Mutating a minibinder against an SMP-30/gluconolactonase/LRE family protein

The target is an SMP-30/gluconolactonase/LRE family protein from Chloroflexota, and the sequence used here may be a single domain of it. The site is a set of beta strands and their neighboring loops.

Target sequence: MEVAPLHTRVEKQIQTAAGEIVLESHGGFPKDESNLYLLGADGKVIWKAEKPDPRTLYSRIKLNDDYTLSTYTINGHLCELDLKTGKIISSSSLS

The binder is a helical miniprotein of 71 residues.

Starting design: NKIKKRRKKRIKKIKKLIKLVKEARKKIKKIKDEKIKKKAEQILENFIQYYFEGDIDKVIDALEDFAKEVQ

Co-folded model of the target and the binder:
């Protein structure tokens, strides 16, 4: 699926049964928004990922086989997100 | 339910990963040789990248060895 980015560049995208997970490059992305989101088949945003800190953005993602996303923020938070809602199940600072 | 149990098991492994990272960082802060300290910091950062690329069990095993040896 070709994705038109919201602000920067598509860094990673993962096709799932629920839609397409998109991670945009965090450089230049507005910190008051989320650079990780799920798109529906119609190209509309289903959810924007909850952040562990309003001043950070996501840098890494991995899809798990239990309907979660493992994620990492530029300020060092390791987060597990619910794939259906984009909400944080678990969050810990590594710093 | 199988999914709920699978998530709980994986979250426990992530908490162990976090603990090992924090333990290694405490030892790295004590390293006086700046060149050795920076190399150790890079190796630790590489473990975080490996977690996103591979098998958490293998990363935890390697990180246990690293955290034990770093000084």
């Amino acid at each position: 699926m070709e994705v038109a980015p919201l602000h920067t560049r598509v860094e990673k995208q993962i096709q799932t049964a629920a839609g397409e997970i998109v991670l945009e490059s965090h450089g230049g992305f507005p910190k008051d928004e989320s650079n990780l989101y799920l798109l529906g088949a119609d190209g509309k945003v289903i959810w924007k990922a909850e952040k562990p800190d309003p001043r950070t953005l996501y840098s890494r993602i991995k899809l798990n086989d239990d309907y979660t996303l493992s994620t990492y923020t530029i300020n060092g938070h390791l987060c597990e997100l619910d794939l259906k809602t984009g909400k944080i199940i678990s969050s810990s600072s590594l710093s | 339910n199988k999914i709920k149990k699978r998530r709980k098991k994986r979250i426990k492994k992530i908490k162990k990963l976090i603990k090992l990272v924090k333990e290694a960082r405490k030892k790295i802060k004590k390293i006086k040789d700046e060149k050795i300290k920076k190399k150790a910091e890079q190796i630790l950062e590489n473990f975080i990248q490996y977690y996103f690329e591979g098998d958490i069990d293998k990363v935890i095993d390697a990180l246990e060895d690293f955290a034990k040896e770093v000084q």

All structures and outcomes here are computed predictions, and none has been tested experimentally.

The binder's first helix runs from the target's acidic Asp65, Asp66, Glu80 and Asp82 toward its hydrophobic Leu78 and Leu94. The second helix lies over the target's Arg60, Lys62 and Tyr72. Each variant is made from the best design so far, called the parent, and is compared with it.

What happens with I11L+Q49L, one mutation in each of these helices?

Prediction: The variant scores above the starting design. In the first helix, Ile11 only grazed the target's Ile89 and Ser90, whereas Leu11 rests against its Glu80. In the second, Gln49 hydrogen-bonded to the target's Arg60. Leu49 gives up that bond but stays against the arginine and also reaches the target's Tyr72, whose ring suits a nonpolar neighbor. The binder's Glu45 gains a hydrogen bond to Tyr72 as well. Better packing may explain the gain, though neither mutation can be credited alone. Both are carried forward.

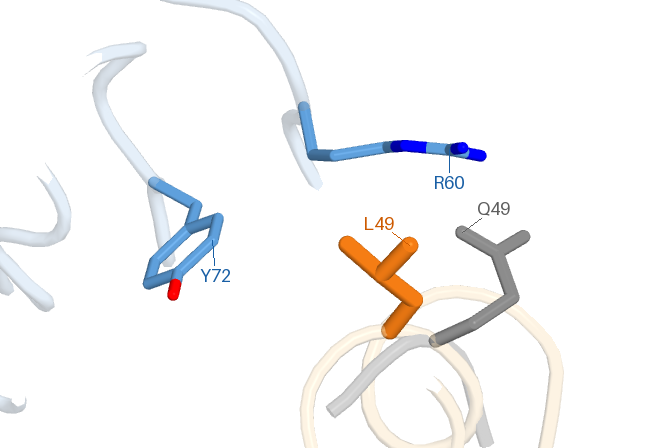
Q49L beside the target's Arg60 and Tyr72, with the old side chain gray, the new one orange and target residues blue. Each close-up shows one of several predicted models, with close polar atoms joined by dashes; the description keeps to bonds found in a majority of the models.

How does R10L+Y51F fare, with a charge removed from the first helix and a hydroxyl from the second?

Prediction: It comes out behind the parent. The binder's Arg10 made salt bridges with the target's Asp66 and Glu80 and hydrogen bonds with its Thr68 and Ser70. Leu10 can do neither and keeps only a contact with the target's Asn64. Phe51 loses the tyrosine's hydrogen bond to Ser70 but touches the target's Leu78. The lost arginine network is a likely cost, although this pair cannot separate the two effects.

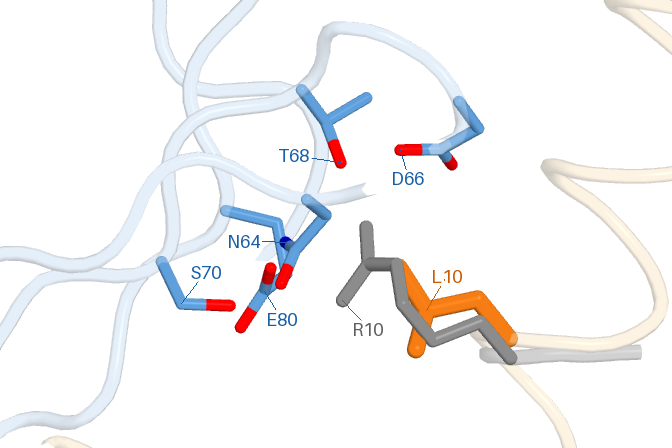
R10L among the target's Asn64, Asp66, Thr68, Ser70 and Glu80.

What about adding a hydroxyl to the second helix with F52Y?

Prediction: This scores below the parent. The binder's Phe52 lies across the target's strands, touching Arg60, Ile61, Lys62, Ser70, Thr71, Tyr72 and Leu78. Tyr52 gains a hydrogen bond to the backbone of Thr71 but loses Ile61, Lys62 and Leu78. Accommodating the hydroxyl may shift the ring, costing more in packing than the bond returns.

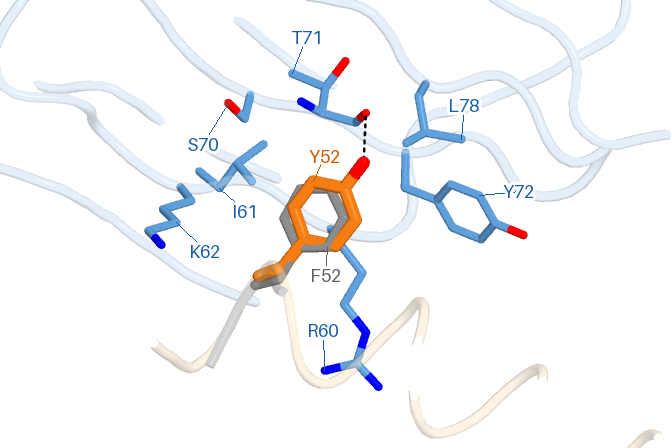
F52Y with the surrounding target residues, including Ile61, Lys62, Thr71 and Leu78.

What does R10K do, exchanging one positive side chain for another?

Prediction: The lysine variant falls behind. Binder Lys10 retains the salt bridges to the target's Asp66 and Glu80 and the hydrogen bond to Thr68, but it loses Ser70 and Asn64. Charge alone seems insufficient. Arginine's broad, flat guanidinium group can serve more partners at once than lysine's single amine.

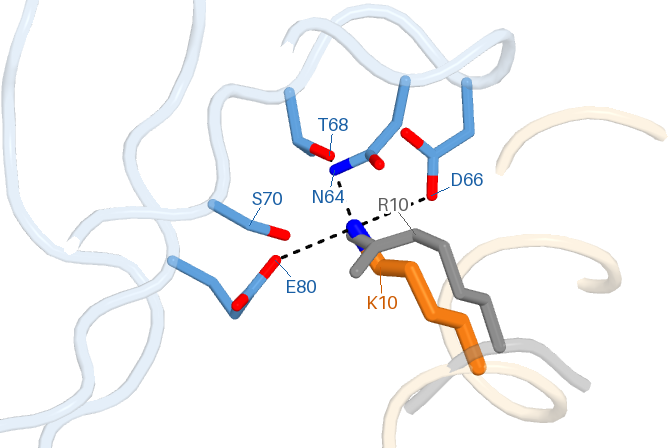
R10K near the target's Asn64, Asp66, Thr68, Ser70 and Glu80.

Where does L17V+E45F land?

Prediction: It scores lower than the parent. In the first helix, Leu17 brushed the target's Leu78, and the shorter Val17 makes no lasting contact. In the second, Glu45 both lay against the target's Tyr72 and hydrogen-bonded to it, while Phe45 hardly meets it. The binder's Leu49 loses Tyr72 too, so placing a ring near this tyrosine has not produced better packing. Either mutation could be responsible.

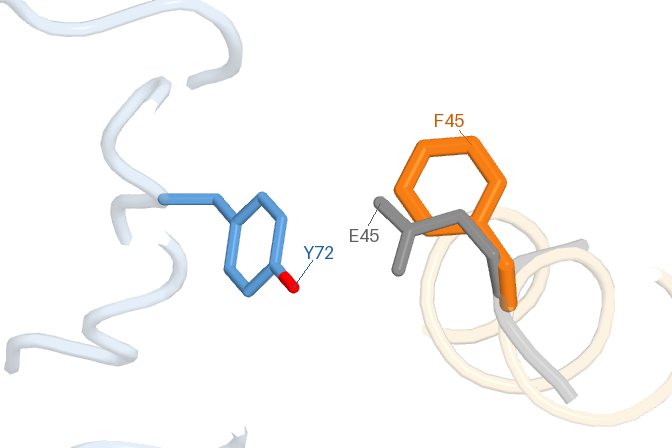
E45F next to the target's Tyr72.

What if Y51L replaces a ring in the second helix with a smaller aliphatic side chain?

Prediction: This variant comes out ahead. The binder's Tyr51 rested on the target's Lys62 and Ser70 and hydrogen-bonded to the serine. Leu51 drops those side-chain contacts and settles against the target's Leu78, while the backbone hydrogen bond to Lys62 survives. The binder's Arg25 also comes to rest on the target's Leu94. A compact leucine against another leucine may simply fit better, and the tyrosine's hydrogen bond appears dispensable. Y51L joins I11L+Q49L in the parent.

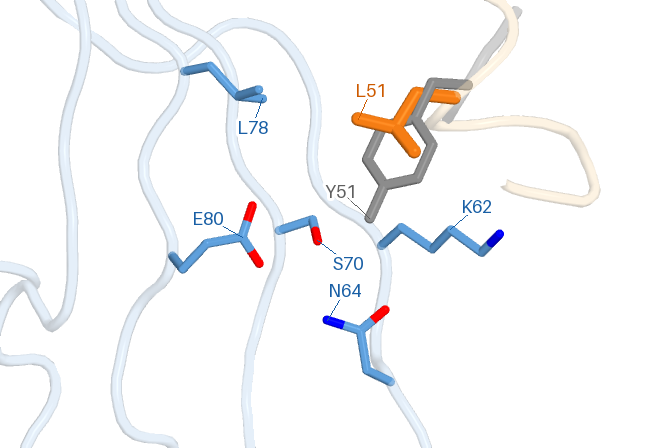
Y51L with the target's Lys62, Asn64, Ser70, Leu78 and Glu80.

How does a larger side chain do in the first helix, with L11F?

Prediction: It scores about level with the parent. Binder Phe11 keeps the leucine's contact with the target's Glu80 and extends to its Ile89. Elsewhere, the binder's Glu53 loses a salt bridge to the target's Arg60. There seems to be room for a ring but no net benefit, so Leu11 stays.

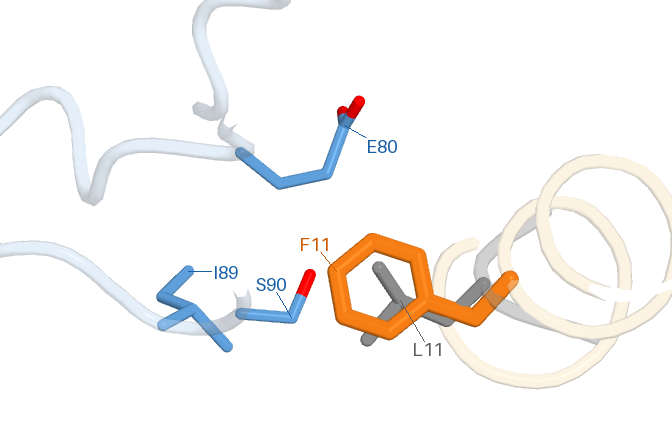
L11F beside the target's Glu80, Ile89 and Ser90.

What comes of I18L, which only moves a side-chain branch?

Prediction: The variant ends up behind the parent. In the first helix, Ile18 touches the target's Leu78, Ser92 and Leu94. Leu18 keeps the last two but loses Leu78, which the binder's Ile14 picks up. The binder's Glu45 also stops packing against the target's Tyr72. Leucine's shape may fit less well here, but these small shifts do not clearly explain the drop.

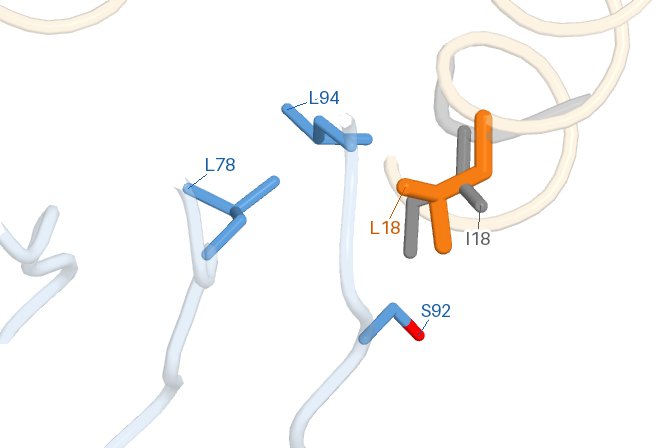
I18L against the target's Leu78, Ser92 and Leu94.

What is the effect of E53I, at the end of the second helix?

Prediction: There is little change. The binder's Glu53 formed a salt bridge with the target's Arg60, and Ile53 has no persistent partner on the target. That bridge apparently contributes little, perhaps because water competes well for charges at the edge of an interface. The parent keeps Glu53.

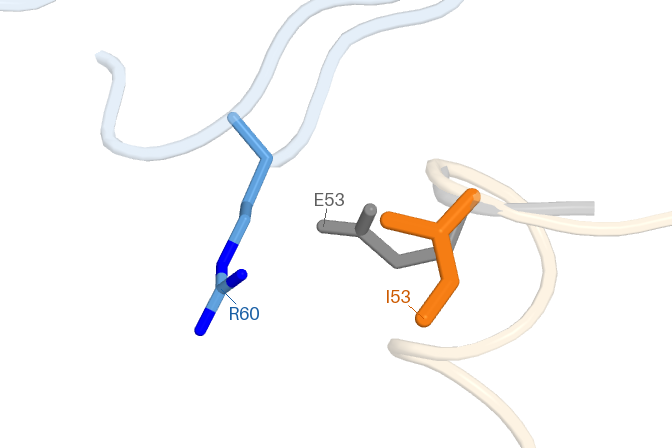
E53I near the target's Arg60.

How does I48T, a smaller and more polar residue in the second helix, compare?

Prediction: It scores below the parent. The binder's Ile48 spans the target's Tyr72 and Leu94, but Thr48 reaches only Tyr72. Other packing is lost too, including binder Ile18 with target Leu78 and binder Leu49 with target Tyr72. Isoleucine's nonpolar bulk probably helps hold this hydrophobic cluster together.

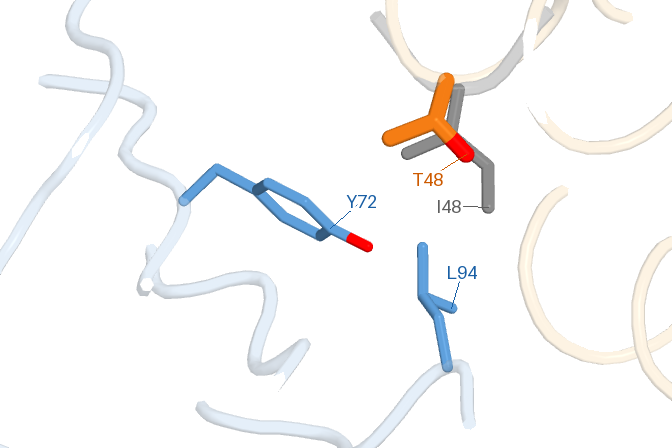
I48T with the target's Tyr72 and Leu94.

What happens when L49F+F52D puts a ring at one position of the second helix and an acid at another?

Prediction: The pair comes out far behind. Binder Asp52 forms a salt bridge with the target's Arg60 but abandons the phenylalanine's contacts with Ile61, Ser70, Thr71, Tyr72 and Leu78. Phe49 only skims Arg60 and loses the leucine's contact with Tyr72. The backbone hydrogen bond from binder Leu51 to target Lys62 also disappears. A salt bridge looks like a poor trade for so much packing, though the two mutations' shares are unknown.

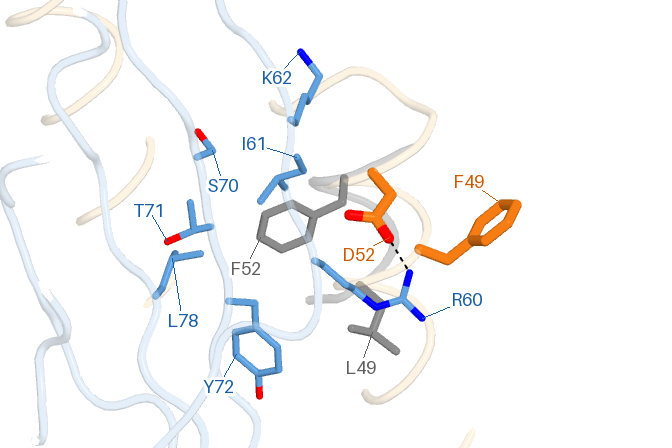
L49F+F52D over the target's strands, including Arg60, Ser70, Tyr72 and Leu78.

What does D65A do in the binder's third helix?

Prediction: The score is essentially unchanged. Neither the binder's Asp65 nor its replacement alanine makes a stable contact with the target, so a neutral result is reasonable. The mutation is not kept.

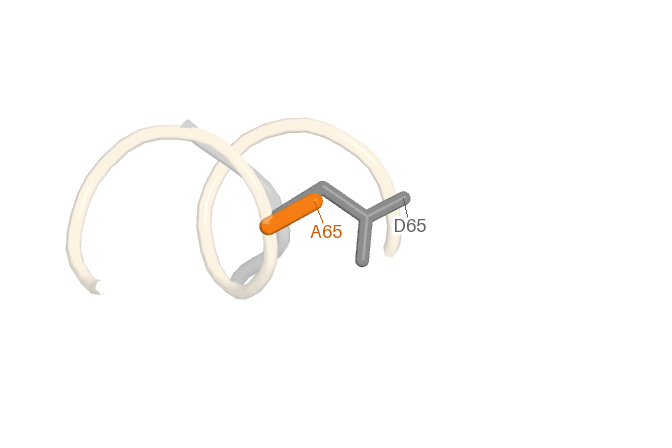
D65A, with no target residue close enough to be drawn.

How does F52I fare, swapping an aromatic side chain for an aliphatic one?

Prediction: It scores far below the parent. Binder Ile52 touches the same target residues as Phe52 did, so its contacts alone do not explain the loss. A branched side chain may cover the strands less snugly than a flat ring. The first helix also loses packing, with binder Ile18 leaving target Leu78 and binder Val21 leaving target Leu94. Together with F52Y, this suggests a specific preference for phenylalanine.

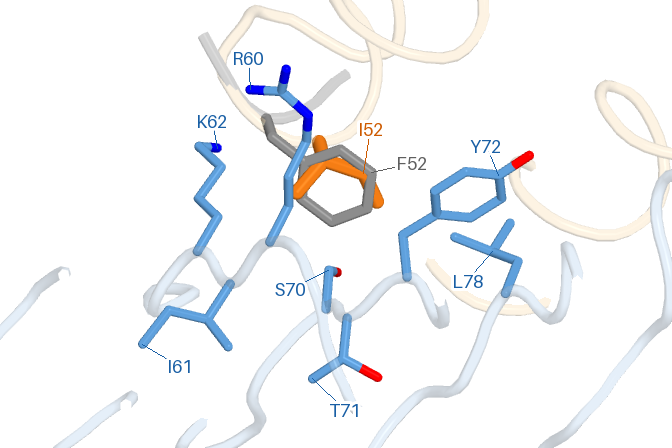
F52I among the target's Arg60, Ile61, Ser70, Thr71, Tyr72 and Leu78.

What about R10M, with a long but uncharged side chain?

Prediction: Methionine comes out behind arginine. Binder Met10 lies against the target's Asn64 and Asp66 but makes none of Arg10's salt bridges or hydrogen bonds. The binder's Ile3 also loses the target's Asp66 and Tyr67, and new contacts with the target's Ile89 apparently do not compensate. Given R10K as well, the position seems to need both charge and arginine's hydrogen-bonding reach.

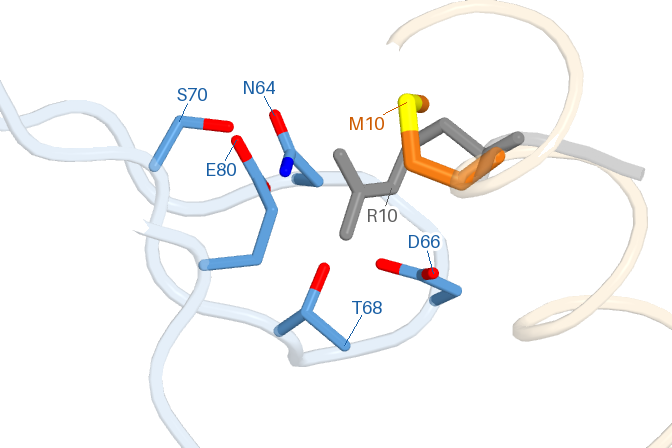
R10M near the target's Asn64, Asp66, Thr68, Ser70 and Glu80.

How does the polar substitution I18N do in the first helix?

Prediction: It roughly ties with the parent and is not carried forward. Binder Asn18 keeps isoleucine's contacts with the target's Ser92 and Leu94 and loses Leu78, which binder Ile14 takes over. Leu18 showed the same pattern yet scored lower, so these contacts do not account for the difference. Position 18 evidently need not be hydrophobic.

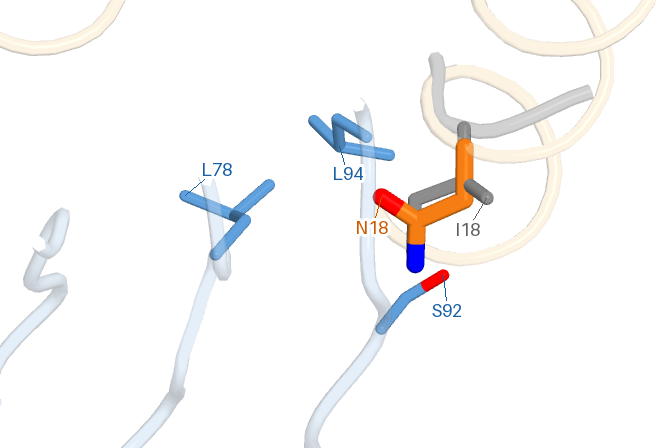
I18N beside the target's Leu78, Ser92 and Leu94.

What does I48P do within the second helix?

Prediction: The variant falls far behind. Binder Pro48 keeps the isoleucine's contact with the target's Tyr72 but not with Leu94, and the binder's Glu45 loses Tyr72 altogether. The binder's Phe47 now touches Leu94, hinting at a rearrangement. Proline lacks the backbone NH used in helical hydrogen bonding, so distortion may explain why it costs more than threonine.

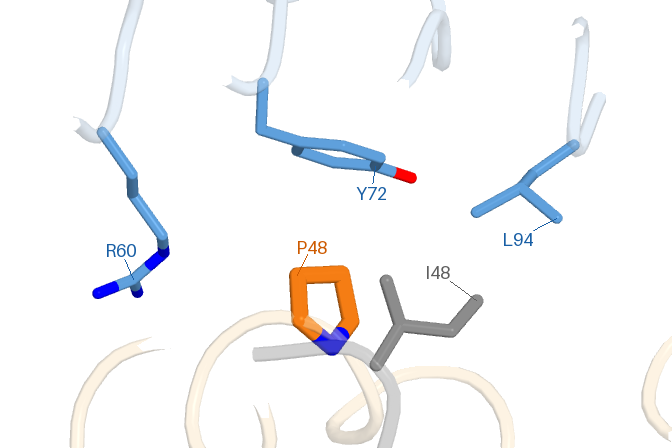
I48P with the target's Arg60, Tyr72 and Leu94.

The best design overall carries I11L+Q49L+Y51L. It scores far above the starting design, and its interface is predicted with confidence.

Final design: NKIKKRRKKRLKKIKKLIKLVKEARKKIKKIKDEKIKKKAEQILENFILYLFEGDIDKVIDALEDFAKEVQ

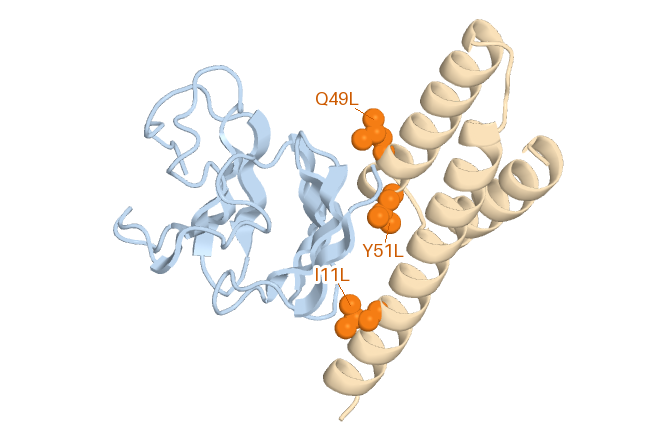
The final complex, with the target pale blue, the binder pale orange and the side chains that differ from the start shown as orange spheres.

For this target, the predictions favor a binder with a charged region and a hydrophobic one. Facing the target's Asp66 and Glu80, they favor arginine at binder position 10, where it also reaches Thr68 and Ser70. The binder's Arg6 and Arg7 add salt bridges to the target's Asp65 and Asp82, though neither arginine was varied.

Over the strands, the predictions favor phenylalanine at binder position 52, isoleucine at 48 between the target's Tyr72 and Leu94, and leucine at 51 against its Leu78. Leucines at 11 and 49 are favored as a pair. Binder positions 53 and 65 tolerate the nonpolar replacements tried, 11 accepts phenylalanine, and 18 accepts asparagine but does worse with leucine. Above all, the predictions argue against replacing Phe52, even with tyrosine or isoleucine, against putting threonine or especially proline at 48, and against giving up Arg10, even for lysine.